User: How does a small helical binder grip a surface where greasy side chains lie among charged ones? The target is an anti-sigma factor antagonist from a Rhodospirillaceae bacterium.

Target: MEMNLEEVGSISRFILNGKLDAKGAEQIELRFTAAVSGRTKVAIDLAAVDYISSIGIRILVVAGKTVARRGGKLVMFSASETVAKILMAAGVTDFLPLLEDWAAASQSFA

Starting binder: DEDEDEDEFSSEEERELFEFFMRSLTRKVRKFKRNGGNISKEDFERYARRQINAALTRYLWNTGDEISREAFERLVSMAIELFEDILNQ

Co-folded model of the target and the binder:
Amino acid sequence: MEMNLEEVGSISRFILNGKLDAKGAEQIELRFTAAVSGRTKVAIDLAAVDYISSIGIRILVVAGKTVARRGGKLVMFSASETVAKILMAAGVTDFLPLLEDWAAASQSFA
Amino acid sequence: DEDEDEDEFSSEEERELFEFFMRSLTRKVRKFKRNGGNISKEDFERYARRQINAALTRYLWNTGDEISREAFERLVSMAIELFEDILNQ
Repeated sequence: MEMNLEEVGSISRFILNGKLDAKGAEQIELRFTAAVSGRTKVAIDLAAVDYISSIGIRILVVAGKTVARRGGKLVMFSASETVAKILMAAGVTDFLPLLEDWAAASQSFA
Repeated sequence: DEDEDEDEFSSEEERELFEFFMRSLTRKVRKFKRNGGNISKEDFERYARRQINAALTRYLWNTGDEISREAFERLVSMAIELFEDILNQ
């Protein structure tokens, strides 16, 4: 699992690549959590994410709560059909919007 | 150590979540039975696991806490027992 952060205007785009499972979470969690903690407009790019486990879901939900407590918003976008079904089945989309693409994600902060 | 049952329910919020969830599942199983529906134990377990996961995501969002893996599997086992009890009535 790799993570790259791209600042696009006021939006922080977090580009995830690989599997967000127990091993993937171990590889990025500290850096991801630290980077999210100071931001209020967070967009998680899931286009290169092959799979997400319950541990990966926990990381996203905790990050979303952290951003929400600061008055901001965390959205997800470009999930595969498989990842989207996992996120919806776990109830994550009740709290974190899952959007079709970057255009939708960036427009959600307007 | 006297706190081994704390693994089952570590807080009142956790217990309330469980009770609400079990009432919801009970209603669903009875509806399946009344409609003459055929649902396998495996399909019900898959449905129950999904519903429990969704409830736990809400719990994590509201409290910042997770329940243990042991408590999660206990919830699944109890849901399956409820299913069998209702279908055998």

Reply: It has to cover the nonpolar patches without stranding nearby charges. Structures and binding outcomes here are all computed, with no measurement behind them.

The binder starts out using its second helix. Its T57 hydrogen-bonds to the backbone of target A90, its R58 rests on target F95, and its L60 lies against target R58, V61 and V62. Binder W61 spans target V61, G64, K65, A68, F95 and L96, while binder E66, in the following loop, pairs with target R58.

User: What happens if the binder takes S24A, T57F, W61A and E66D?

Reply: Predicted affinity is lower, and the variant has no reliable pose. Alanine cannot fill the space of W61, phenylalanine lacks the hydroxyl of T57, and aspartate shortens the reach toward target R58. Any of these could contribute, so the starting design remains the baseline.

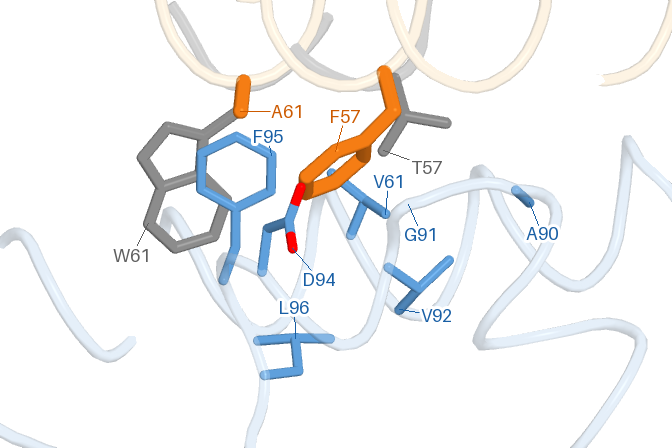
W61A and T57F, overlaid on the earlier pose near target V61, V92 and F95, with old side chains gray, new ones orange and target residues blue. Dashes in these pictures mark polar contacts in a single prediction; the description keeps to bonds found in a majority of the models.

User: And K41E with A54K?

Reply: Predicted binding is improved, making this the baseline. In the second helix, A54 only grazes target A89, A90 and G91, whereas lysine settles against A89, plausibly using its hydrocarbon stem. Position 41 has no lasting contact either way, though its contribution cannot be separated out.

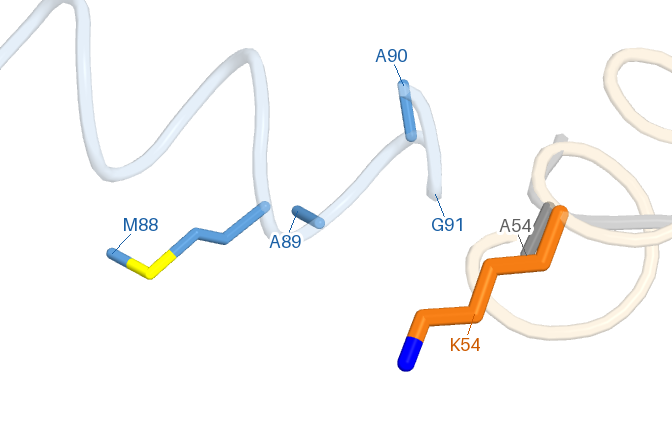
A54K beside target M88, A89, A90 and G91.

User: What about K54N and N62Q?

Reply: That variant is a far poorer predicted binder and is set aside. No dependable pose emerges. Shorter, polar asparagine may lose the lysine's contact with target A89, but binder N62, which skims target K65, changes too.

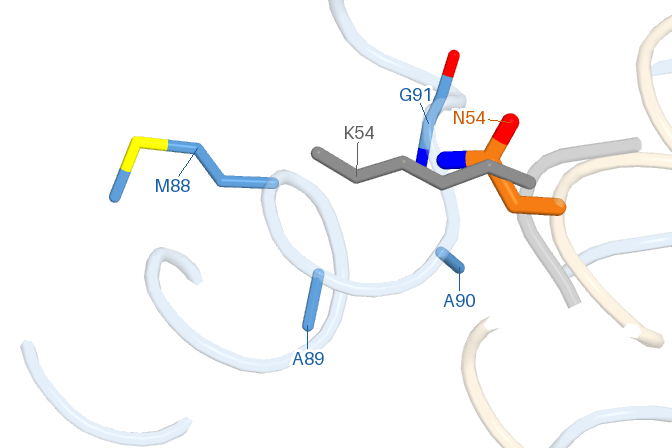
K54N near target A89 and A90.

User: How do T57V, T63S, G64P and F72W fare?

Reply: Predicted affinity is higher, and all four enter the baseline. V57 trades threonine's hydrogen bond for nonpolar contact with target V61, keeping V92 and F95. In the loop, S63 and P64 make new backbone hydrogen bonds, both to target R69 and S63 also to target K65. On the third helix, W72 lies against target I55 and R58 and hydrogen-bonds to target S54, which phenylalanine's ring cannot do.

The pose also shifts. Binder N53, L60 and I67 gain hydrogen bonds to target S54, K65 and R58, respectively, while a few second-helix packing contacts lapse. The broader footprint probably explains the gain.

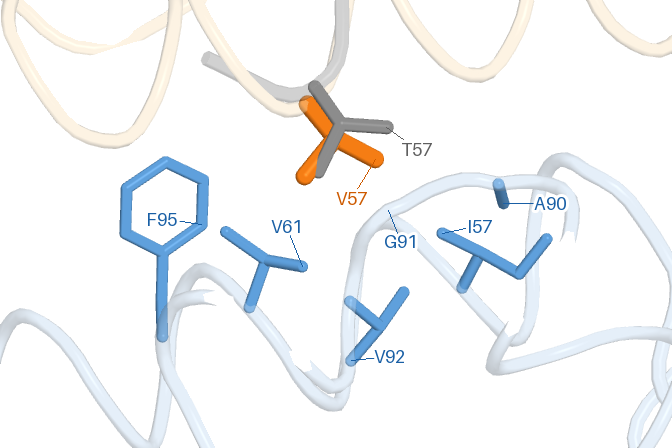
T57V among target V61, A90, V92 and F95.

User: What do S68N, R69I, W72E and E73Y do?

Reply: Predicted binding is sharply reduced, with no trustworthy pose, so none is kept. In the baseline, binder R69 contacts target A22 and E26 and pairs with E29, while binder W72 and E73 cover target I55. Removing both the positive charge and the indole ring may unseat the third helix.

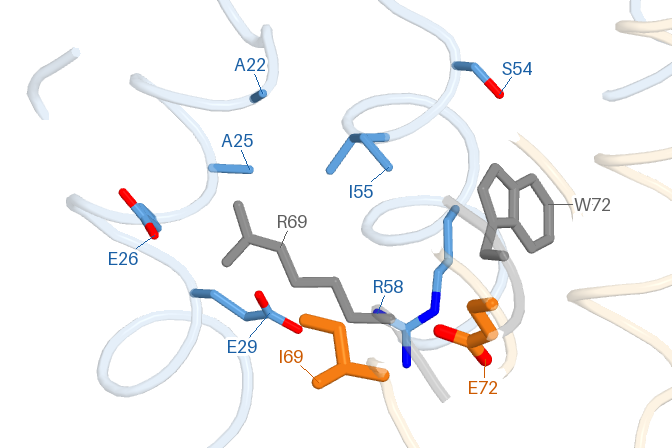
R69I and W72E, superimposed on the earlier pose near target E26, E29, I55 and R58.

User: Suppose the mutations are R50H, L60I, E66Q and E73D.

Reply: Together they are predicted to be very harmful, and the baseline stands. H50 still meets target A89, and Q66 remains peripheral. However, I60 keeps target V61 but loses V62, the shorter D73 hardly reaches target I55, and binder W72 loses its bond to the backbone of target S54. Several small losses may add up.

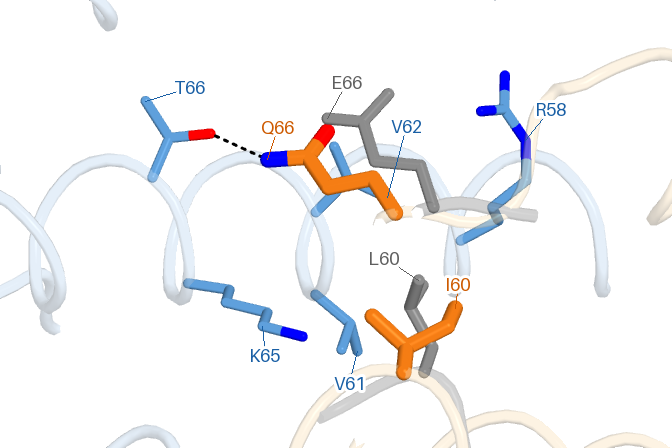
L60I and E66Q near target V61, V62 and K65.

User: And S63P with E66L, both in the loop?

Reply: Predicted affinity is much lower, so both are dropped. The variant cannot be placed with confidence. Baseline S63 makes backbone hydrogen bonds with target K65 and R69, and proline may bend the loop away from them. Leucine also removes a negative charge near that basic patch.

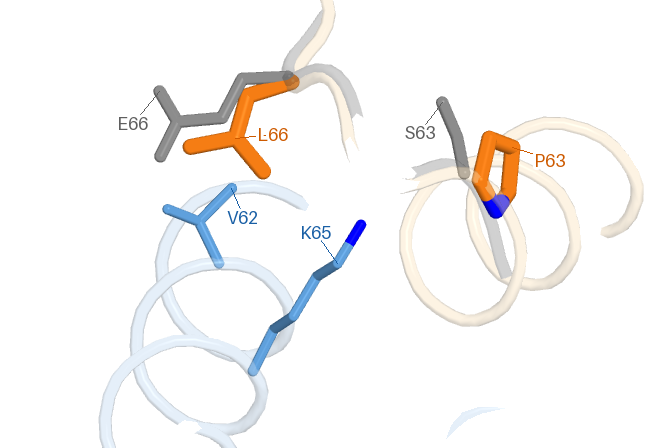
S63P and E66L beside target V62 and K65.

User: What comes of D43E, R50E, N53L and A71S?

Reply: This is a better predicted binder and becomes the baseline. In the second helix, L53 exchanges asparagine's hydrogen bond to target S54 for packing against it, and still touches target A90. E50 meets target A89 as arginine does, despite the opposite charge. Positions 43 and 71 stay off the interface, and binder W72 gives up one bond to target S54. Nonpolar coverage may matter more here than those bonds.

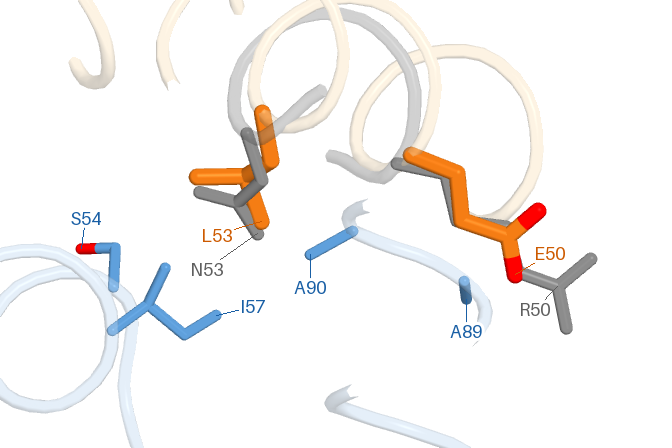
N53L and R50E near target S54, A89 and A90.

User: How about I67W and W72E?

Reply: Predicted binding is greatly reduced, and neither carries forward. E72 forms a salt bridge with target R58 and a hydrogen bond to target S54, but loses the ring's packing on both. W67 forfeits the loop's backbone bond to target R58, and contacts with target I55, V62 and A89 disappear elsewhere. The new charge pair evidently cannot offset all this.

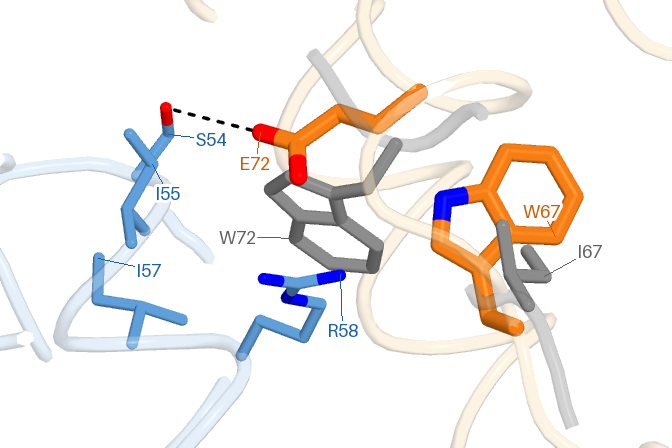
W72E and I67W around target S54, I55 and R58.

User: What if K54I, L60Y, W61Q and I67E are combined?

Reply: The set is predicted to be strongly harmful and is discarded. With no credible pose, only the old contacts offer clues. Glutamine would poorly replace W61 against target F95 and L96, and tyrosine may crowd the space L60 occupies beside target V61 and V62.

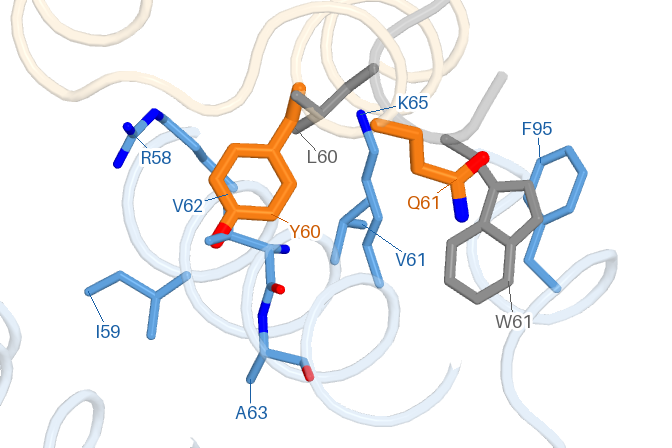
W61Q and L60Y, placed on the earlier pose near target V61, V62, K65 and F95.

User: And the smaller side chains of L60V and I67A?

Reply: They give a much poorer predicted binder, leaving the baseline in place. Both positions keep their backbone hydrogen bonds, but V60, like isoleucine earlier, misses target V62. Binder L53 also leaves target S54, although binder K54 gains target A89. Leucine's reach seems useful, but trimming I67 could matter as well.

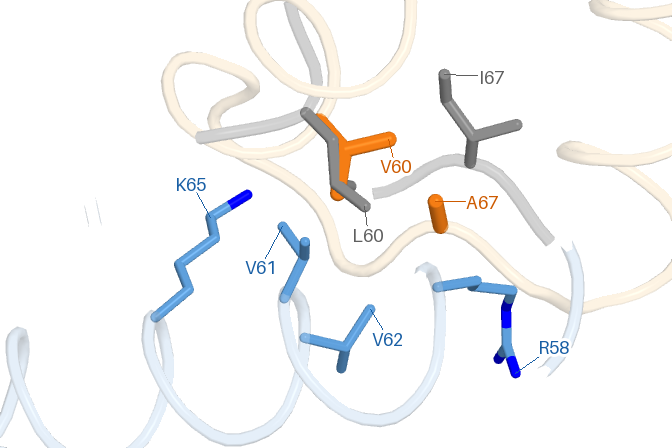
L60V and I67A near target R58, V61, V62 and K65.

User: What about R15K and I80M?

Reply: Predicted binding is essentially unchanged, and the pair is not adopted. These conservative swaps, in the first and third helices, make no steady target contact before or after. Binder K54 picks up target A89 without evident benefit.

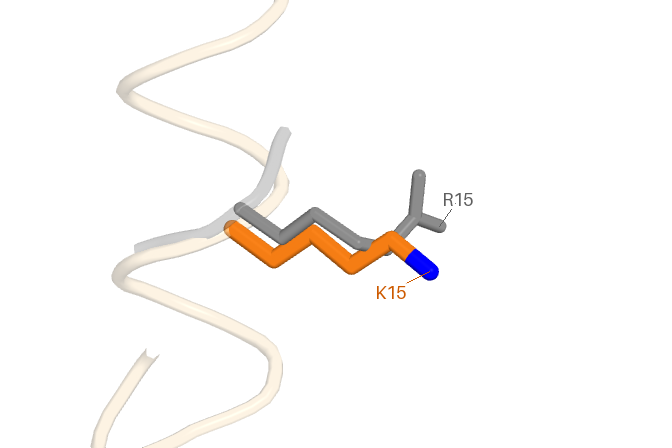
R15K, with no target residue near enough to draw.

User: How does the binder respond to L53S, K54H, L60R and E66N?

Reply: Its predicted affinity is far lower, so the baseline holds. The pose is too uncertain to read. The mutations replace both L53 and K54 against target A90, put a charge where L60 meets two target valines, and remove the salt bridge that binder E66 now makes with target R69.

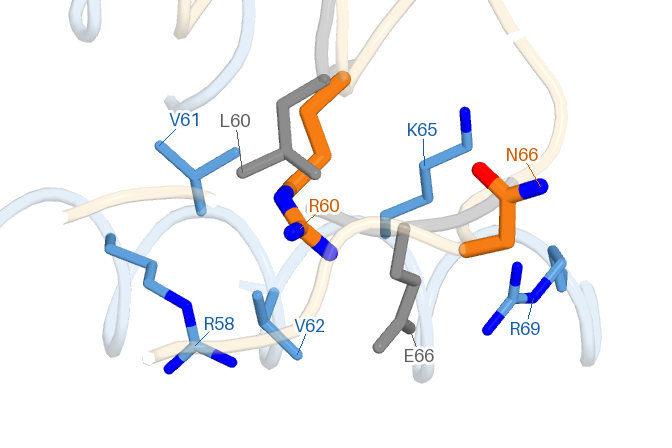
L60R and E66N near target V61, V62, K65 and R69.

User: And E66A with R69D?

Reply: Predicted binding is heavily reduced, and these are left behind. A66 cannot pair with target R69. On the third helix, D69 replaces a salt bridge to target E29 with a like charge close to it. The aspartate does pair with target R58 and touch target I55, but repulsion and the lost pairs probably outweigh that.

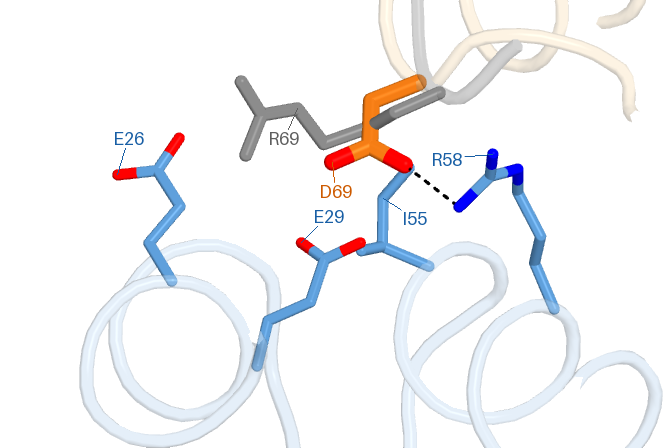
R69D among target E26, E29, I55 and R58.

User: What do D3A and F83V change?

Reply: Predicted affinity is higher, so both join the baseline. Neither the N-terminal position nor the third-helix one steadily touches the target, and the contacts offer no direct explanation. Elsewhere, binder R58 gains a salt bridge with target D94, binder K54 reaches target A89, and binder L60 meets target R58. Contacts with target S54 and V61 are lost by binder L53 and V57. The effect may be indirect.

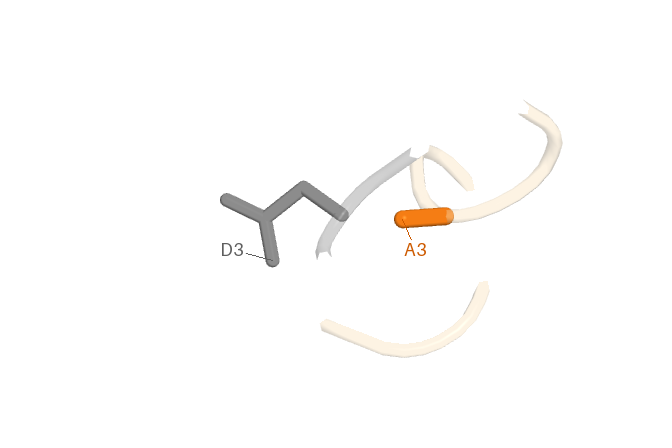
D3A, with the old binder laid onto the new pose and no target residue within drawing range.

User: What about E50W, R58W, S63E and E73D?

Reply: The result is a far poorer predicted binder and is not retained. W50 covers more, adding target I86 and A90 to A89, and D73 still meets target I55. But W58 keeps target F95 without the salt bridge to D94, and binder E63 and D65 lose backbone bonds to target R69 and K65, respectively. The added nonpolar contact apparently fails to compensate.

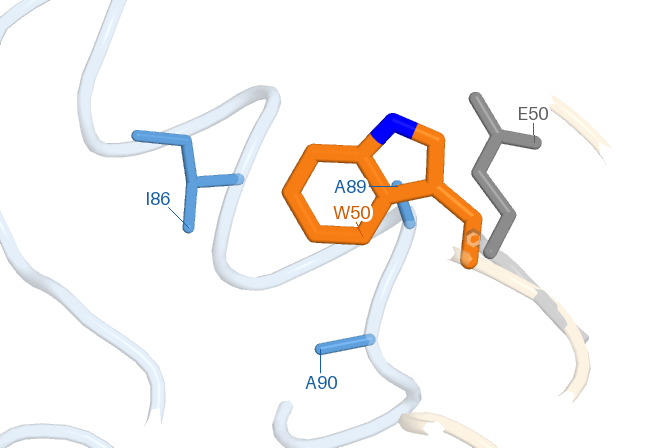
E50W against target I86, A89 and A90.

User: And L25I with E66N?

Reply: The pair is predicted to be harmful, so the baseline stays. Position 25, in the first helix, makes no stable target contact. N66 touches target V62 and hydrogen-bonds to target K65, whereas glutamate only brushes target R69. Binder L53 and V57 regain packing, but binder R58 loses its salt bridge with target D94. That loss, or the missing loop charge, may be responsible.

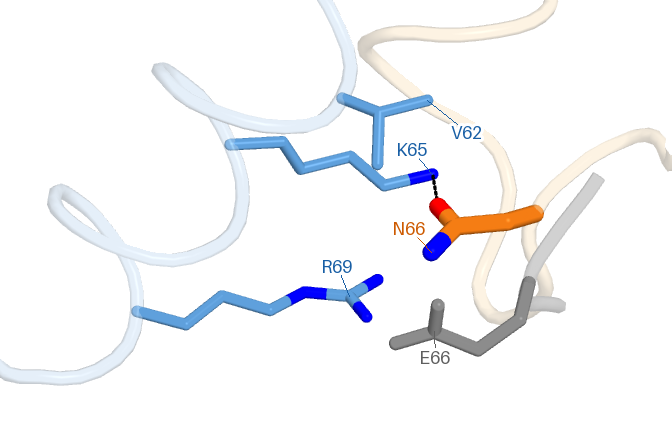
E66N beside target V62, K65 and R69.

User: Which design comes out best overall?

Reply: It is the baseline completed by D3A and F83V, a far better predicted binder than the start, with a confidently modelled interface.

Its sequence: DEAEDEDEFSSEEERELFEFFMRSLTRKVRKFKRNGGNISEEEFERYAREQILKALVRYLWNSPDEISRESWERLVSMAIELVEDILNQ

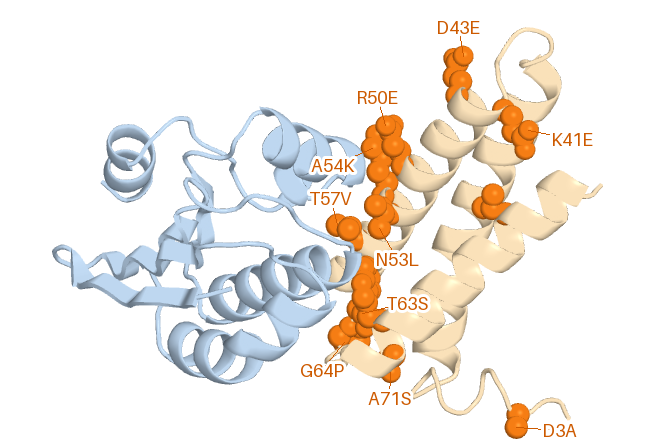
The final complex, with the target pale blue, the binder pale orange and side chains that differ from the start as orange spheres.

User: What does this target want from a binder?

Reply: The predictions favor a largely nonpolar helix face, though mutations come in groups and each preference is an inference. On the binder, that means leucine at 53 and lysine's long stem at 54 over target A89 and A90, valine at 57 against target V92 and F95, leucine at 60 across target V61 and V62, and tryptophan at 61 reaching target F95 and L96. Arginine at 58 can both cover target F95 and pair with D94.

They also favor a binder loop containing S63, P64 and I67, whose backbone bonds engage target R58, K65 and R69. Glutamate at 66 suits this basic patch, and every variant replacing it is a poorer predicted binder. The binder's third helix adds tryptophan at 72 against target S54 and R58, with arginine at 69 and glutamate at 73 beside target I55.

The predictions argue against replacing either tryptophan, swapping L60 for a beta-branched, aromatic or charged residue, and putting a negative charge near target E29. An extra salt bridge or a larger ring offers little predicted benefit when established contacts are lost along the way.